# Antibody Fv design against an Acidobacteriota PIN domain nuclease

The target is a PIN domain nuclease from an Acidobacteriota bacterium, possibly one domain of a larger protein. Its site is mostly helical, with adjoining loops, and mixes charged side chains with aliphatic and aromatic ones.

Target sequence: MKYLLDTSVFLWGVAAEERLNVMAQEVLTAASSELYLSVAGTWEIAIKFALGSLPLPKAPSEYIPYAQRLWSIQTLNITQEHALRAGELPAHHRDPFDRMIIAQALSERMTLLTADRVLQKYKVNLIYCGK

Starting Fv, heavy chain (HC) and light chain (LC): VH: QVQLTESGPGLVAPSQSLSITCTVSGFSVSDYLLHWVRQPPGKGLEWLVVITSSGSTHYNSALKSRLSISKDNSKSQVFLKMNSLQTDDTAMYYCARFIFGHYWGQGTTLTVSS VL: DIELTQSPATLSVTPGDSVSLSCRASQSSEFLVHWYQQKSHESPRLLIKYDSTRLSGIPSRFSGSGSGTDFTLSINSVETEDFGMYFCQQLLLRSATFGGGTKLEIK

Structure prediction before any mutation:
């Protein structure tokens, strides 16, 4: 089964795993799970680190590949179809990174792992991962 | 509170098999990965094996032919078996959880001697 | 198949000294390490996770850093309770590797 992690769930899985509920822990550890991180999530992390608003133990260029190997998380690139679909989403959410991730989950028929209940307003399969 | 407790035979003759049990409380073995690690007297830690929440198993490649791991979710137990024991298998054997918390059992000593 | 080499094997110090313990990975500059302390007849105790994140309750005199294949645990002003064994670990989802350990002992 294919799962797309939002940025927060990806970061929690490495350094704040106590924030994840049991369902999220099962998905992240199951051998049958195909896990993906969008380059939109990568981009958001890189920007926030450069601005000093997201502390990481190493620069994103080292930290993100490590976290991906730890959890066997594949990279999901952004296509033109993803970008066009993100622009067409209903205006429930303003964050362009989250809108891209939602569009990718819809286009690629992936289940979204998210800590943001607001994303339930979209017609996307999702698992809420927070407590 | 999370607790892991190992139990085993203590003393085993060479060429025989080891069977040790990890009994878990404070969490469900169906929800977490559990590891076995050993430590020979006066030496370092050697990772042996992991069993995942779904029951998949992954072994230290050097020991894979002699190891098996299983669990019983209803008993809250994880089992390690090792065949063809030799004297250099003498060690403290630990079960541990490394992800979503960091917990070690107290360990159980195995001595392989005639 | 990653190897972690810890050095020195033994480090003899007087309380109040500041020390650095080394851990070197045989490959991959992108792995983070965890640091454990083990006192005699006890199970390992996690001090530092992911190179530099100190666990709650661990004294601030412990710190970690890493770059490339080289990782360091620093103890600023060693106290008598700090003597014991120290291990580094690289953890992947379905495997783990430990260093050979450094013994910190009183001079």
């Amino acid at each position: 089964m294919k799962y797309l992690l939002d940025t927060s769930v990806f970061l929690w899985g490495v350094a704040a795993e106590e924030r994840l509920n049991v369902m999220a822990q099962e998905v992240l550890t199951a051998a049958s799970s195909e896990l993906y991180l969008s380059v939109a999530g990568t981009w958001e992390i890189a920007i926030k680190f450069a601005l000093g608003s997201l502390p990481l133990p190493k620069a994103p260029s080292e930290y993100i590949p490590y976290a991906q190997r730890l959890w066997s998380i594949q990279t999901l690139n952004i296509t033109q179809e993803h970008a066009l679909r993100a622009g067409e989403l209903p205006a429930h959410h303003r964050d362009p990174f989250d809108r891209m991730i939602i569009a990718q989950a819809l286009s690629e028929r992936m289940t979204l792992l998210t800590a943001d209940r607001v994303l339930q307003k979209y017609k996307v399969n999702l698992i809420y991962c927070g407590k | 509170q999370v607790q892991l407790t190992e139990s085993g035979p203590g003393l085993v003759a060479p060429s025989q098999s080891l069977s040790i049990t990890c009994t878990v409380s404070g969490f469900s073995v169906s929800d977490y990965l559990l590891h076995w690690v050993r430590q020979p007297p006066g030496k370092g830690l050697e990772w042996l094996v992991v069993i995942t929440s779904s029951g998949s198993t992954h072994y230290n490649s050097a020991l894979k032919s002699r190891l098996s791991i299983s669990k019983d979710n209803s008993k809250s137990q994880v089992f390690l078996k090792m065949n063809s024991l030799q004297t250099d298998d003498t060690a403290m054997y630990y079960c541990a959880r490394f992800i979503f918390g960091h917990y070690w059992g107290q360990g159980t000593t195995l001595t392989v001697s005639s | 198949d990653i190897e972690l080499t810890q050095s020195p094997a033994t480090l003899s110090v007087t309380p109040g000294d500041s020390v650095s313990l080394s851990c070197r990975a045989s490959q991959s500059s992108e792995f983070l390490v965890h640091w454990y302390q083990q006192k005699s007849h006890e199970s390992p105790r996690l001090l530092i996770k992911y190179d530099s994140t100190r666990l709650s309750g661990i004294p601030s005199r412990f710190s970690g850093s890493g770059s490339g294949t080289d990782f360091t645990l620093s103890i600023n002003s060693v106290e008598t309770e700090d003597f014991g064994m120290y291990f580094c670990q690289q953890l992947l989802l379905r495997s783990a590797t430990f260093g050979g350990g450094t013994k910190l002992e009183i001079k």

Numbering is sequential along each chain, and residues without an HC or LC label belong to the target. The site takes in V14 to E18, Q25 to S32 and P57 to S72.

All structures are computed, and every verdict on binding is a prediction from a scored model of the interface, not a measurement. Each candidate carries one replacement and is compared with the parent, the best design up to that point.

## 1. LC R94F

With LC R94F, predicted affinity is lower. The arginine in CDR-L3 only grazes target T29, A30, A31 and S72, and the phenylalanine candidate has no reliable pose. A flexible, charged side chain may suit this edge of the site better in the starting design, but such faint contacts do not establish a cause. The parent stays.

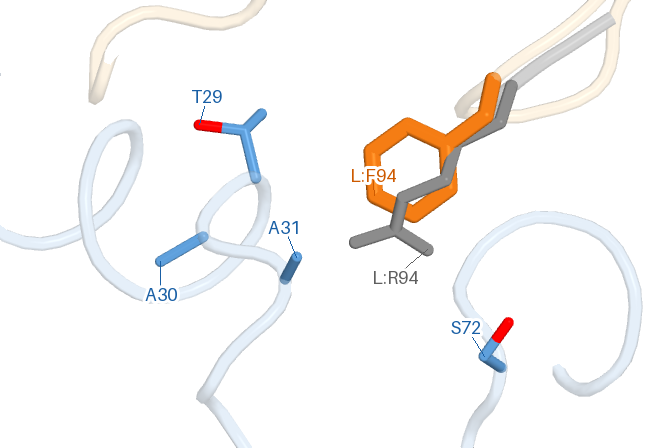
LC R94F beside target T29, A30, A31 and S72, with the old side chain in gray, the new one in orange and target residues in blue. Throughout, dashed lines are the polar contacts of just the one model drawn; a bond that most other predictions lack is treated as absent in the text.

## 2. LC L93R

LC L93R is far inferior by the score and is dropped. The CDR-L3 leucine lies against target T29 and W71, while its backbone hydrogen-bonds to that of L70. With arginine, the complex cannot be modelled with confidence. A long, charged side chain is probably a poor match for a spot beside a tryptophan ring that leucine fills snugly.

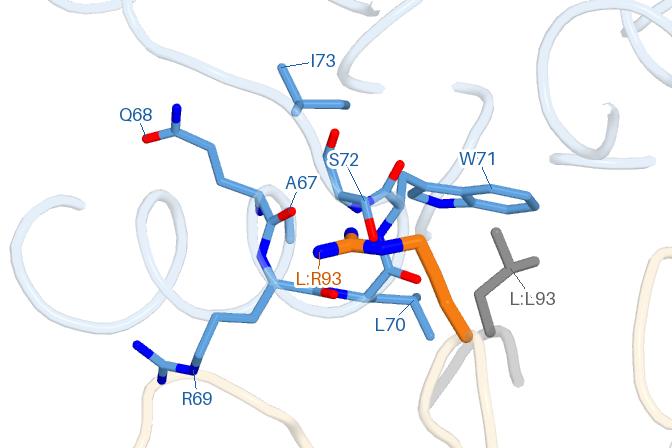
LC L93R, laid onto the parent's pose, with target residues including L70, W71 and S72.

## 3. LC L92H

Predicted affinity falls steeply with LC L92H, so the parent is retained. This CDR-L3 leucine makes only marginal contact with target L70, and the histidine candidate has no dependable pose. The lost contact seems too small to explain the result. The polar ring might instead disturb the loop that presents LC L93.

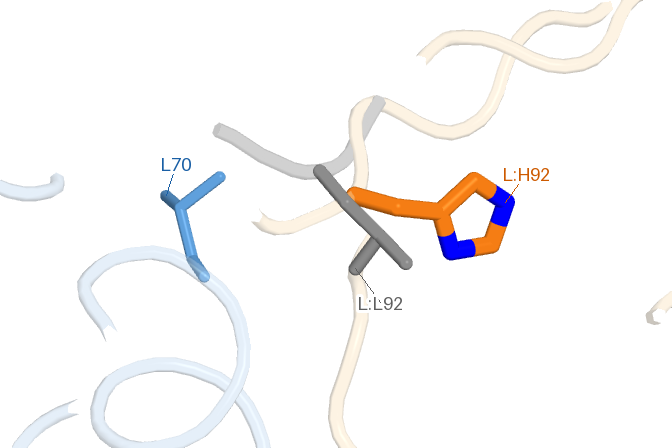
LC L92H, laid onto the parent's pose, next to target L70.

## 4. HC S54D

The modelled interface improves with HC S54D. Serine at this CDR-H2 position hardly reaches target A31, whereas aspartate hydrogen-bonds to its backbone. A carboxylate is a good acceptor for an exposed backbone NH, which may help secure this target loop. LC R94 also gains a hydrogen bond to the T29 backbone. This candidate becomes the parent.

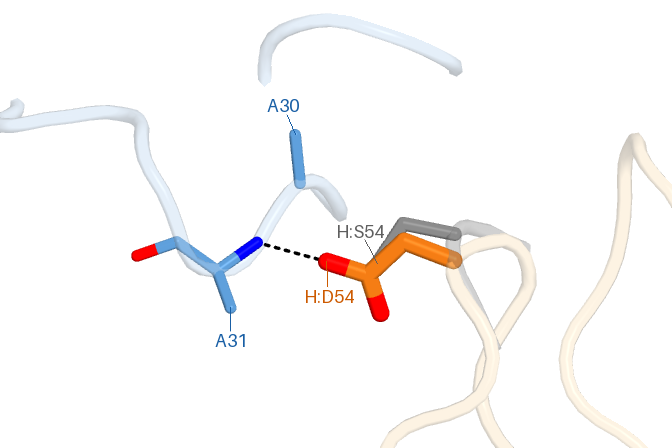
HC S54D beside target A30 and A31.

## 5. LC L32F

LC L32F is expected to reduce affinity. Leucine in CDR-L1 rests against target K58 and Y66, and phenylalanine keeps both while reaching P57 and Y63. Elsewhere, HC D54 and LC E30 gain packing, but LC R94 loses its bond to the T29 backbone. The ring may fit this space less well despite touching more of it, and it is not kept.

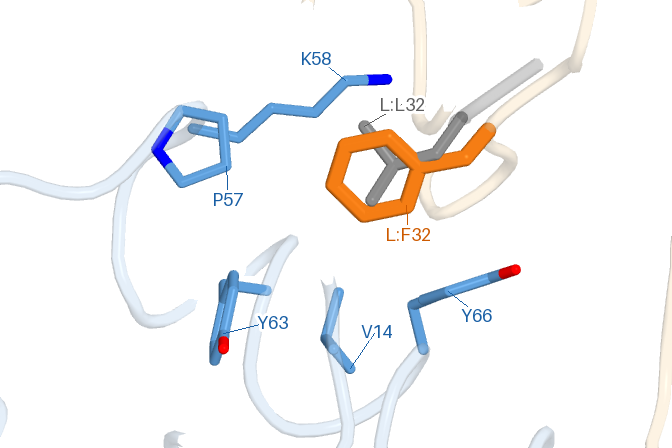
LC L32F among target P57, K58, Y63 and Y66.

## 6. LC L93R

On the parent carrying HC S54D, LC L93R gives much lower predicted affinity and is discarded. This time there is a pose: arginine hydrogen-bonds to the backbone of target L28, T29, A30 and W71 and still lies against W71. However, the leucine's packing on T29 and backbone bond to L70 are gone, as is the bond from LC R94 to T29. The new bonds, and some added HC contacts, apparently cannot pay for burying a charge and losing the original fit.

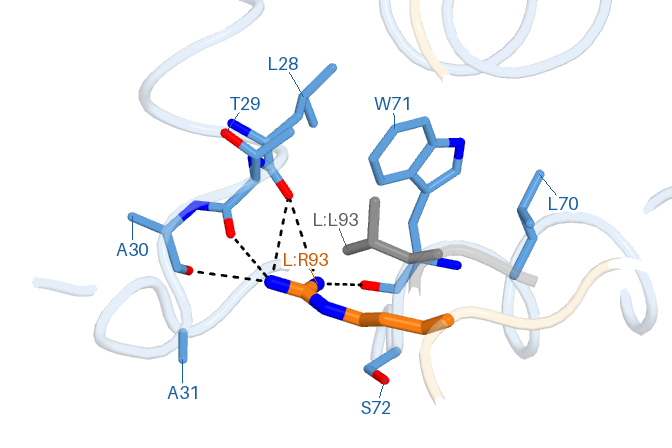
LC L93R with target L28, T29, A30, L70 and W71.

## 7. LC L32Y

The modelled interface deteriorates sharply with LC L32Y. Leucine packs against target K58 and Y66, while tyrosine yields no trustworthy pose. Together with the phenylalanine result, this suggests that a ring is awkward here, and that a hydroxyl adds further bulk and a need for a polar partner. The parent is unchanged.

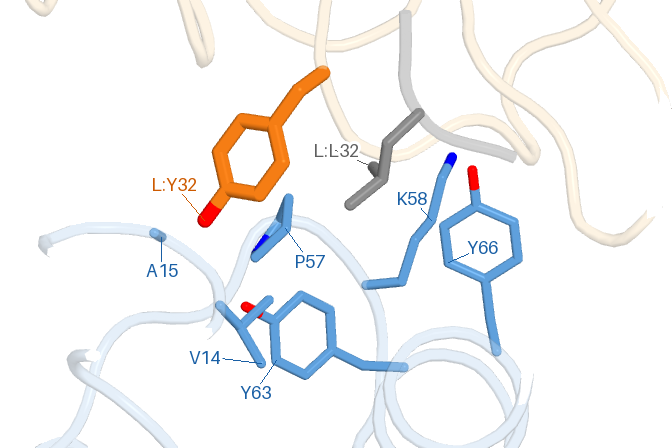
LC L32Y near target P57, K58, Y63 and Y66.

## 8. LC R94F

With HC S54D present, LC R94F leaves predicted affinity about the same. Arginine's hydrogen bond to the target T29 backbone gives way to phenylalanine packing on A31. Meanwhile, HC S53 bonds to the T29 backbone and HC D54 packs against A30 and A31. These CDR-H2 contacts may compensate, which could explain why the replacement costs less here than in the starting design. It is not adopted.

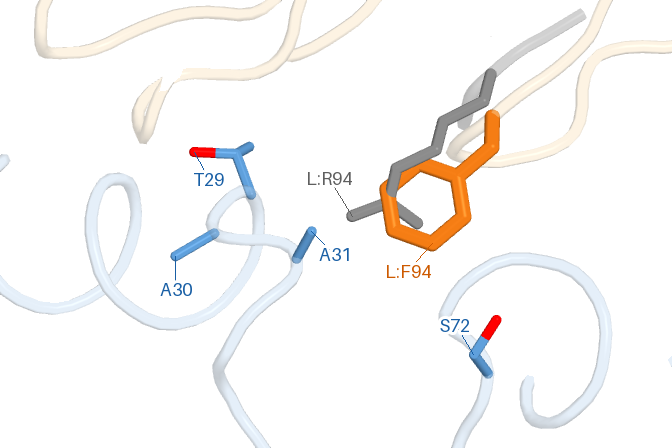
LC R94F alongside target T29, A30, A31 and S72.

## 9. LC L93I

LC L93I is roughly level with the parent by the score. Isoleucine preserves the packing on target T29 and W71 and the backbone bond to L70, and adds packing on L70. Contacts elsewhere shift both ways, with HC Y32, S53 and D54 gaining some and LC Y50 and R94 losing some. Unlike arginine, an aliphatic side chain of leucine's size seems to serve equally well. Leucine stays.

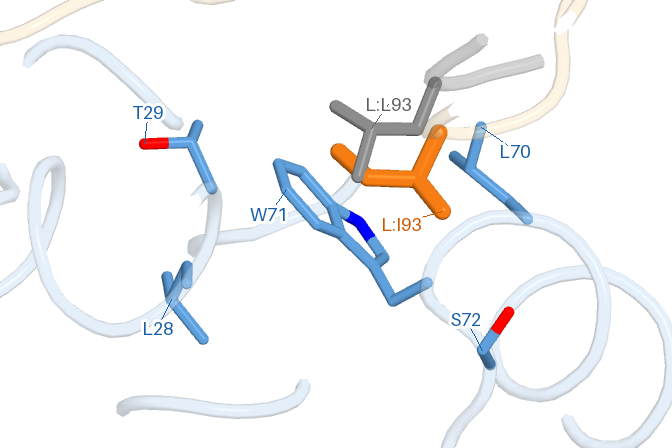
LC L93I against target T29, L70 and W71.

## 10. LC E30W

Predicted affinity shows little change with LC E30W. The CDR-L1 glutamate forms a salt bridge with target R69. Tryptophan gives that up, hydrogen-bonds to the S61 backbone and lies along E62, P65 and Y66. Covering the helix surface appears to be worth about as much as the charge pair, and the parent is kept.

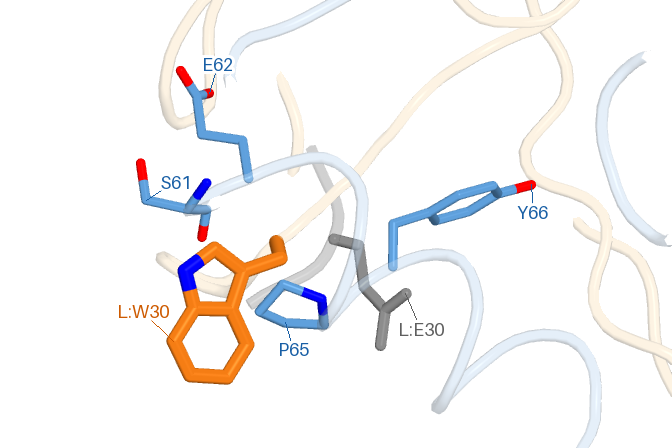
LC E30W, with the old binder laid onto the new pose, beside target S61, E62, P65 and Y66.

## 11. HC F100M

HC F100M is inferior by the score and is set aside. The CDR-H3 phenylalanine packs against target E17, Q25, T29 and W71, and methionine reaches the same residues. Around it, HC L33 and LC L93 lose contact with T29 and HC D54 loses its bond to A31, although HC Y32 and LC L32 gain some packing. A flexible chain probably supports this region less firmly than a flat, rigid ring.

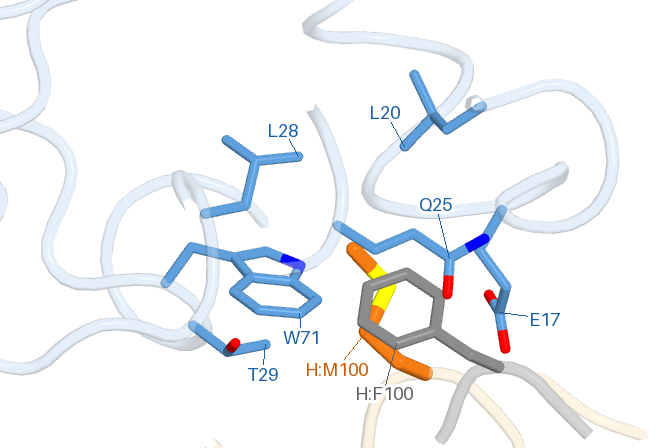
HC F100M among target E17, Q25, T29 and W71.

## 12. LC L32V

Predicted affinity falls with LC L32V. Valine touches target K58 and Y66 just as leucine does, so the contacts alone do not explain the drop. The shorter side chain may fill the space less fully. Since both larger rings also fare worse, leucine looks like the best fit of those tried, and it remains.

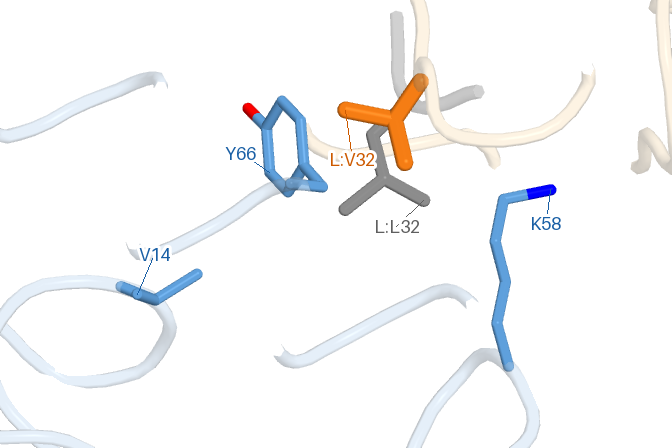
LC L32V with target V14, K58 and Y66.

## 13. HC F100Q

HC F100Q is expected to reduce affinity greatly. Phenylalanine's seat among target E17, Q25, T29 and W71 has no clear counterpart, because the glutamine candidate cannot be placed with confidence. Although the surroundings are partly polar, a small amide probably cannot substitute for the ring's broad nonpolar face. The parent stands.

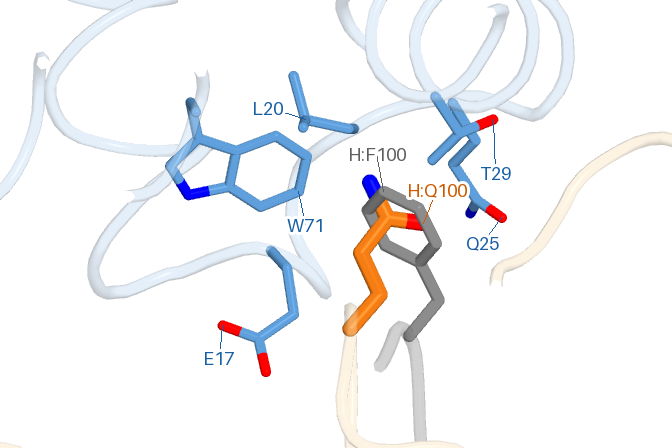
HC F100Q near target E17, Q25, T29 and W71.

## 14. HC F100I

With HC F100I, the modelled interface deteriorates badly. Isoleucine keeps contact with target E17, Q25 and W71 but misses T29. LC L93 and R94 also lose their hold on T29, while HC Y32 and D54 pick up some packing. Hydrophobicity alone seems insufficient, and the ring's reach and shape probably matter. Phenylalanine is retained.

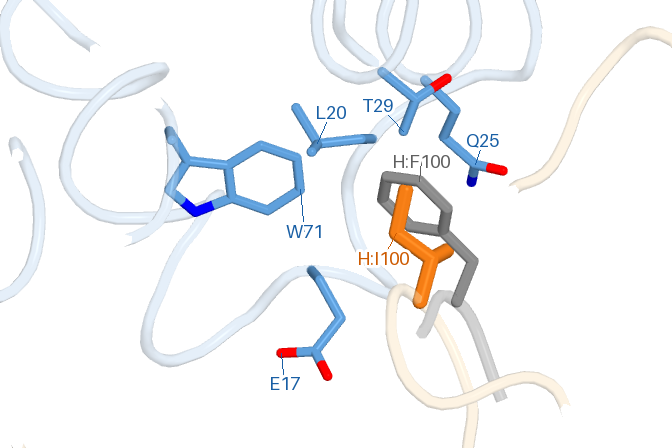
HC F100I with target E17, Q25, T29 and W71.

## 15. LC S29I

Predicted affinity is far lower with LC S29I, which is not kept. This CDR-L1 serine has no consistent target contact in the parent, and the isoleucine candidate lacks a reliable pose. Contacts offer no explanation. One possibility is that a branched, nonpolar side chain distorts the loop carrying LC E30, F31 and L32.

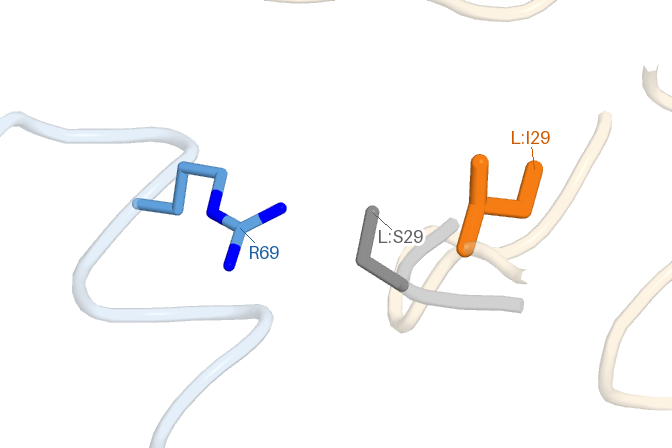
LC S29I near target R69.

## 16. LC L91Y

Predicted affinity rises with LC L91Y. The CDR-L3 leucine only brushes target Y66 and L70, whereas tyrosine packs against L70. LC Y50 now reaches L70 too, and LC E30 and HC D54 gain packing on E62 and A31, respectively. The larger ring plausibly fills spare room beside a hydrophobic target side chain. The replacement is carried forward.

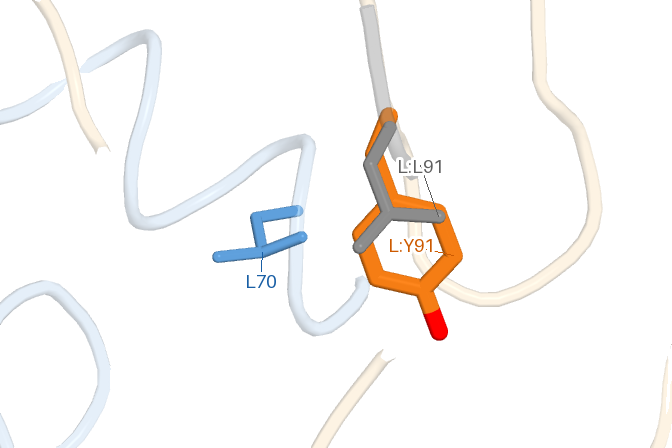
LC L91Y against target L70.

## The resulting design

The best design combines HC S54D and LC L91Y. It is far superior to the starting Fv by the score, and its predicted interface is moderately confident.

Final sequences: VH: QVQLTESGPGLVAPSQSLSITCTVSGFSVSDYLLHWVRQPPGKGLEWLVVITSDGSTHYNSALKSRLSISKDNSKSQVFLKMNSLQTDDTAMYYCARFIFGHYWGQGTTLTVSS VL: DIELTQSPATLSVTPGDSVSLSCRASQSSEFLVHWYQQKSHESPRLLIKYDSTRLSGIPSRFSGSGSGTDFTLSINSVETEDFGMYFCQQYLLRSATFGGGTKLEIK

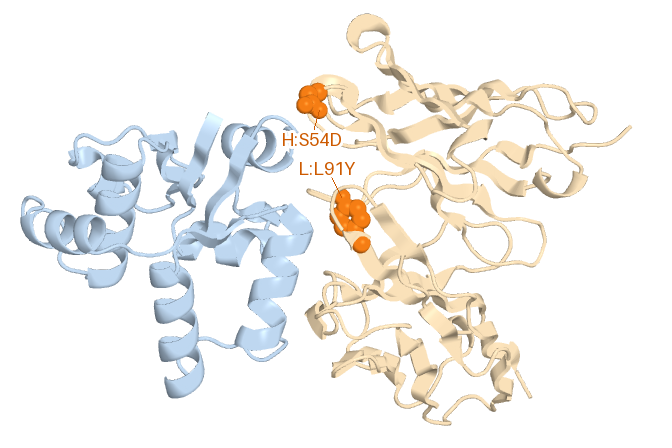
The whole final complex, with the target in pale blue, the binder in pale orange and side chains that differ from the start as orange spheres.

## What this target wants from a binder

The predictions favor nonpolar packing around target T29, L70 and W71. HC F100 is best left aromatic, since methionine, isoleucine and glutamine all fall short. LC 93 suits leucine or isoleucine, with its backbone bonded to L70, and LC 91 benefits from tyrosine. HC L33 and I99 and LC F31 and Y50 add packing in the model, though none is varied here.

Near target K58 and Y66, leucine is favored at LC 32 over both valine and aromatic rings. Beside A31, aspartate is favored over serine at HC 54, although the final model shows it packing there without the earlier hydrogen bond. That model also has salt bridges from LC D51 to K58 and from LC K49 to E17 and E18. LC 30 tolerates glutamate or tryptophan, and LC 94 tolerates phenylalanine once HC D54 is present.

The predictions argue against arginine at LC 93, histidine at LC 92 and isoleucine at LC 29. They also caution against judging by contacts alone: a replacement can touch more of the target and still lower predicted affinity, and a residue that scarcely touches it can be costly to change.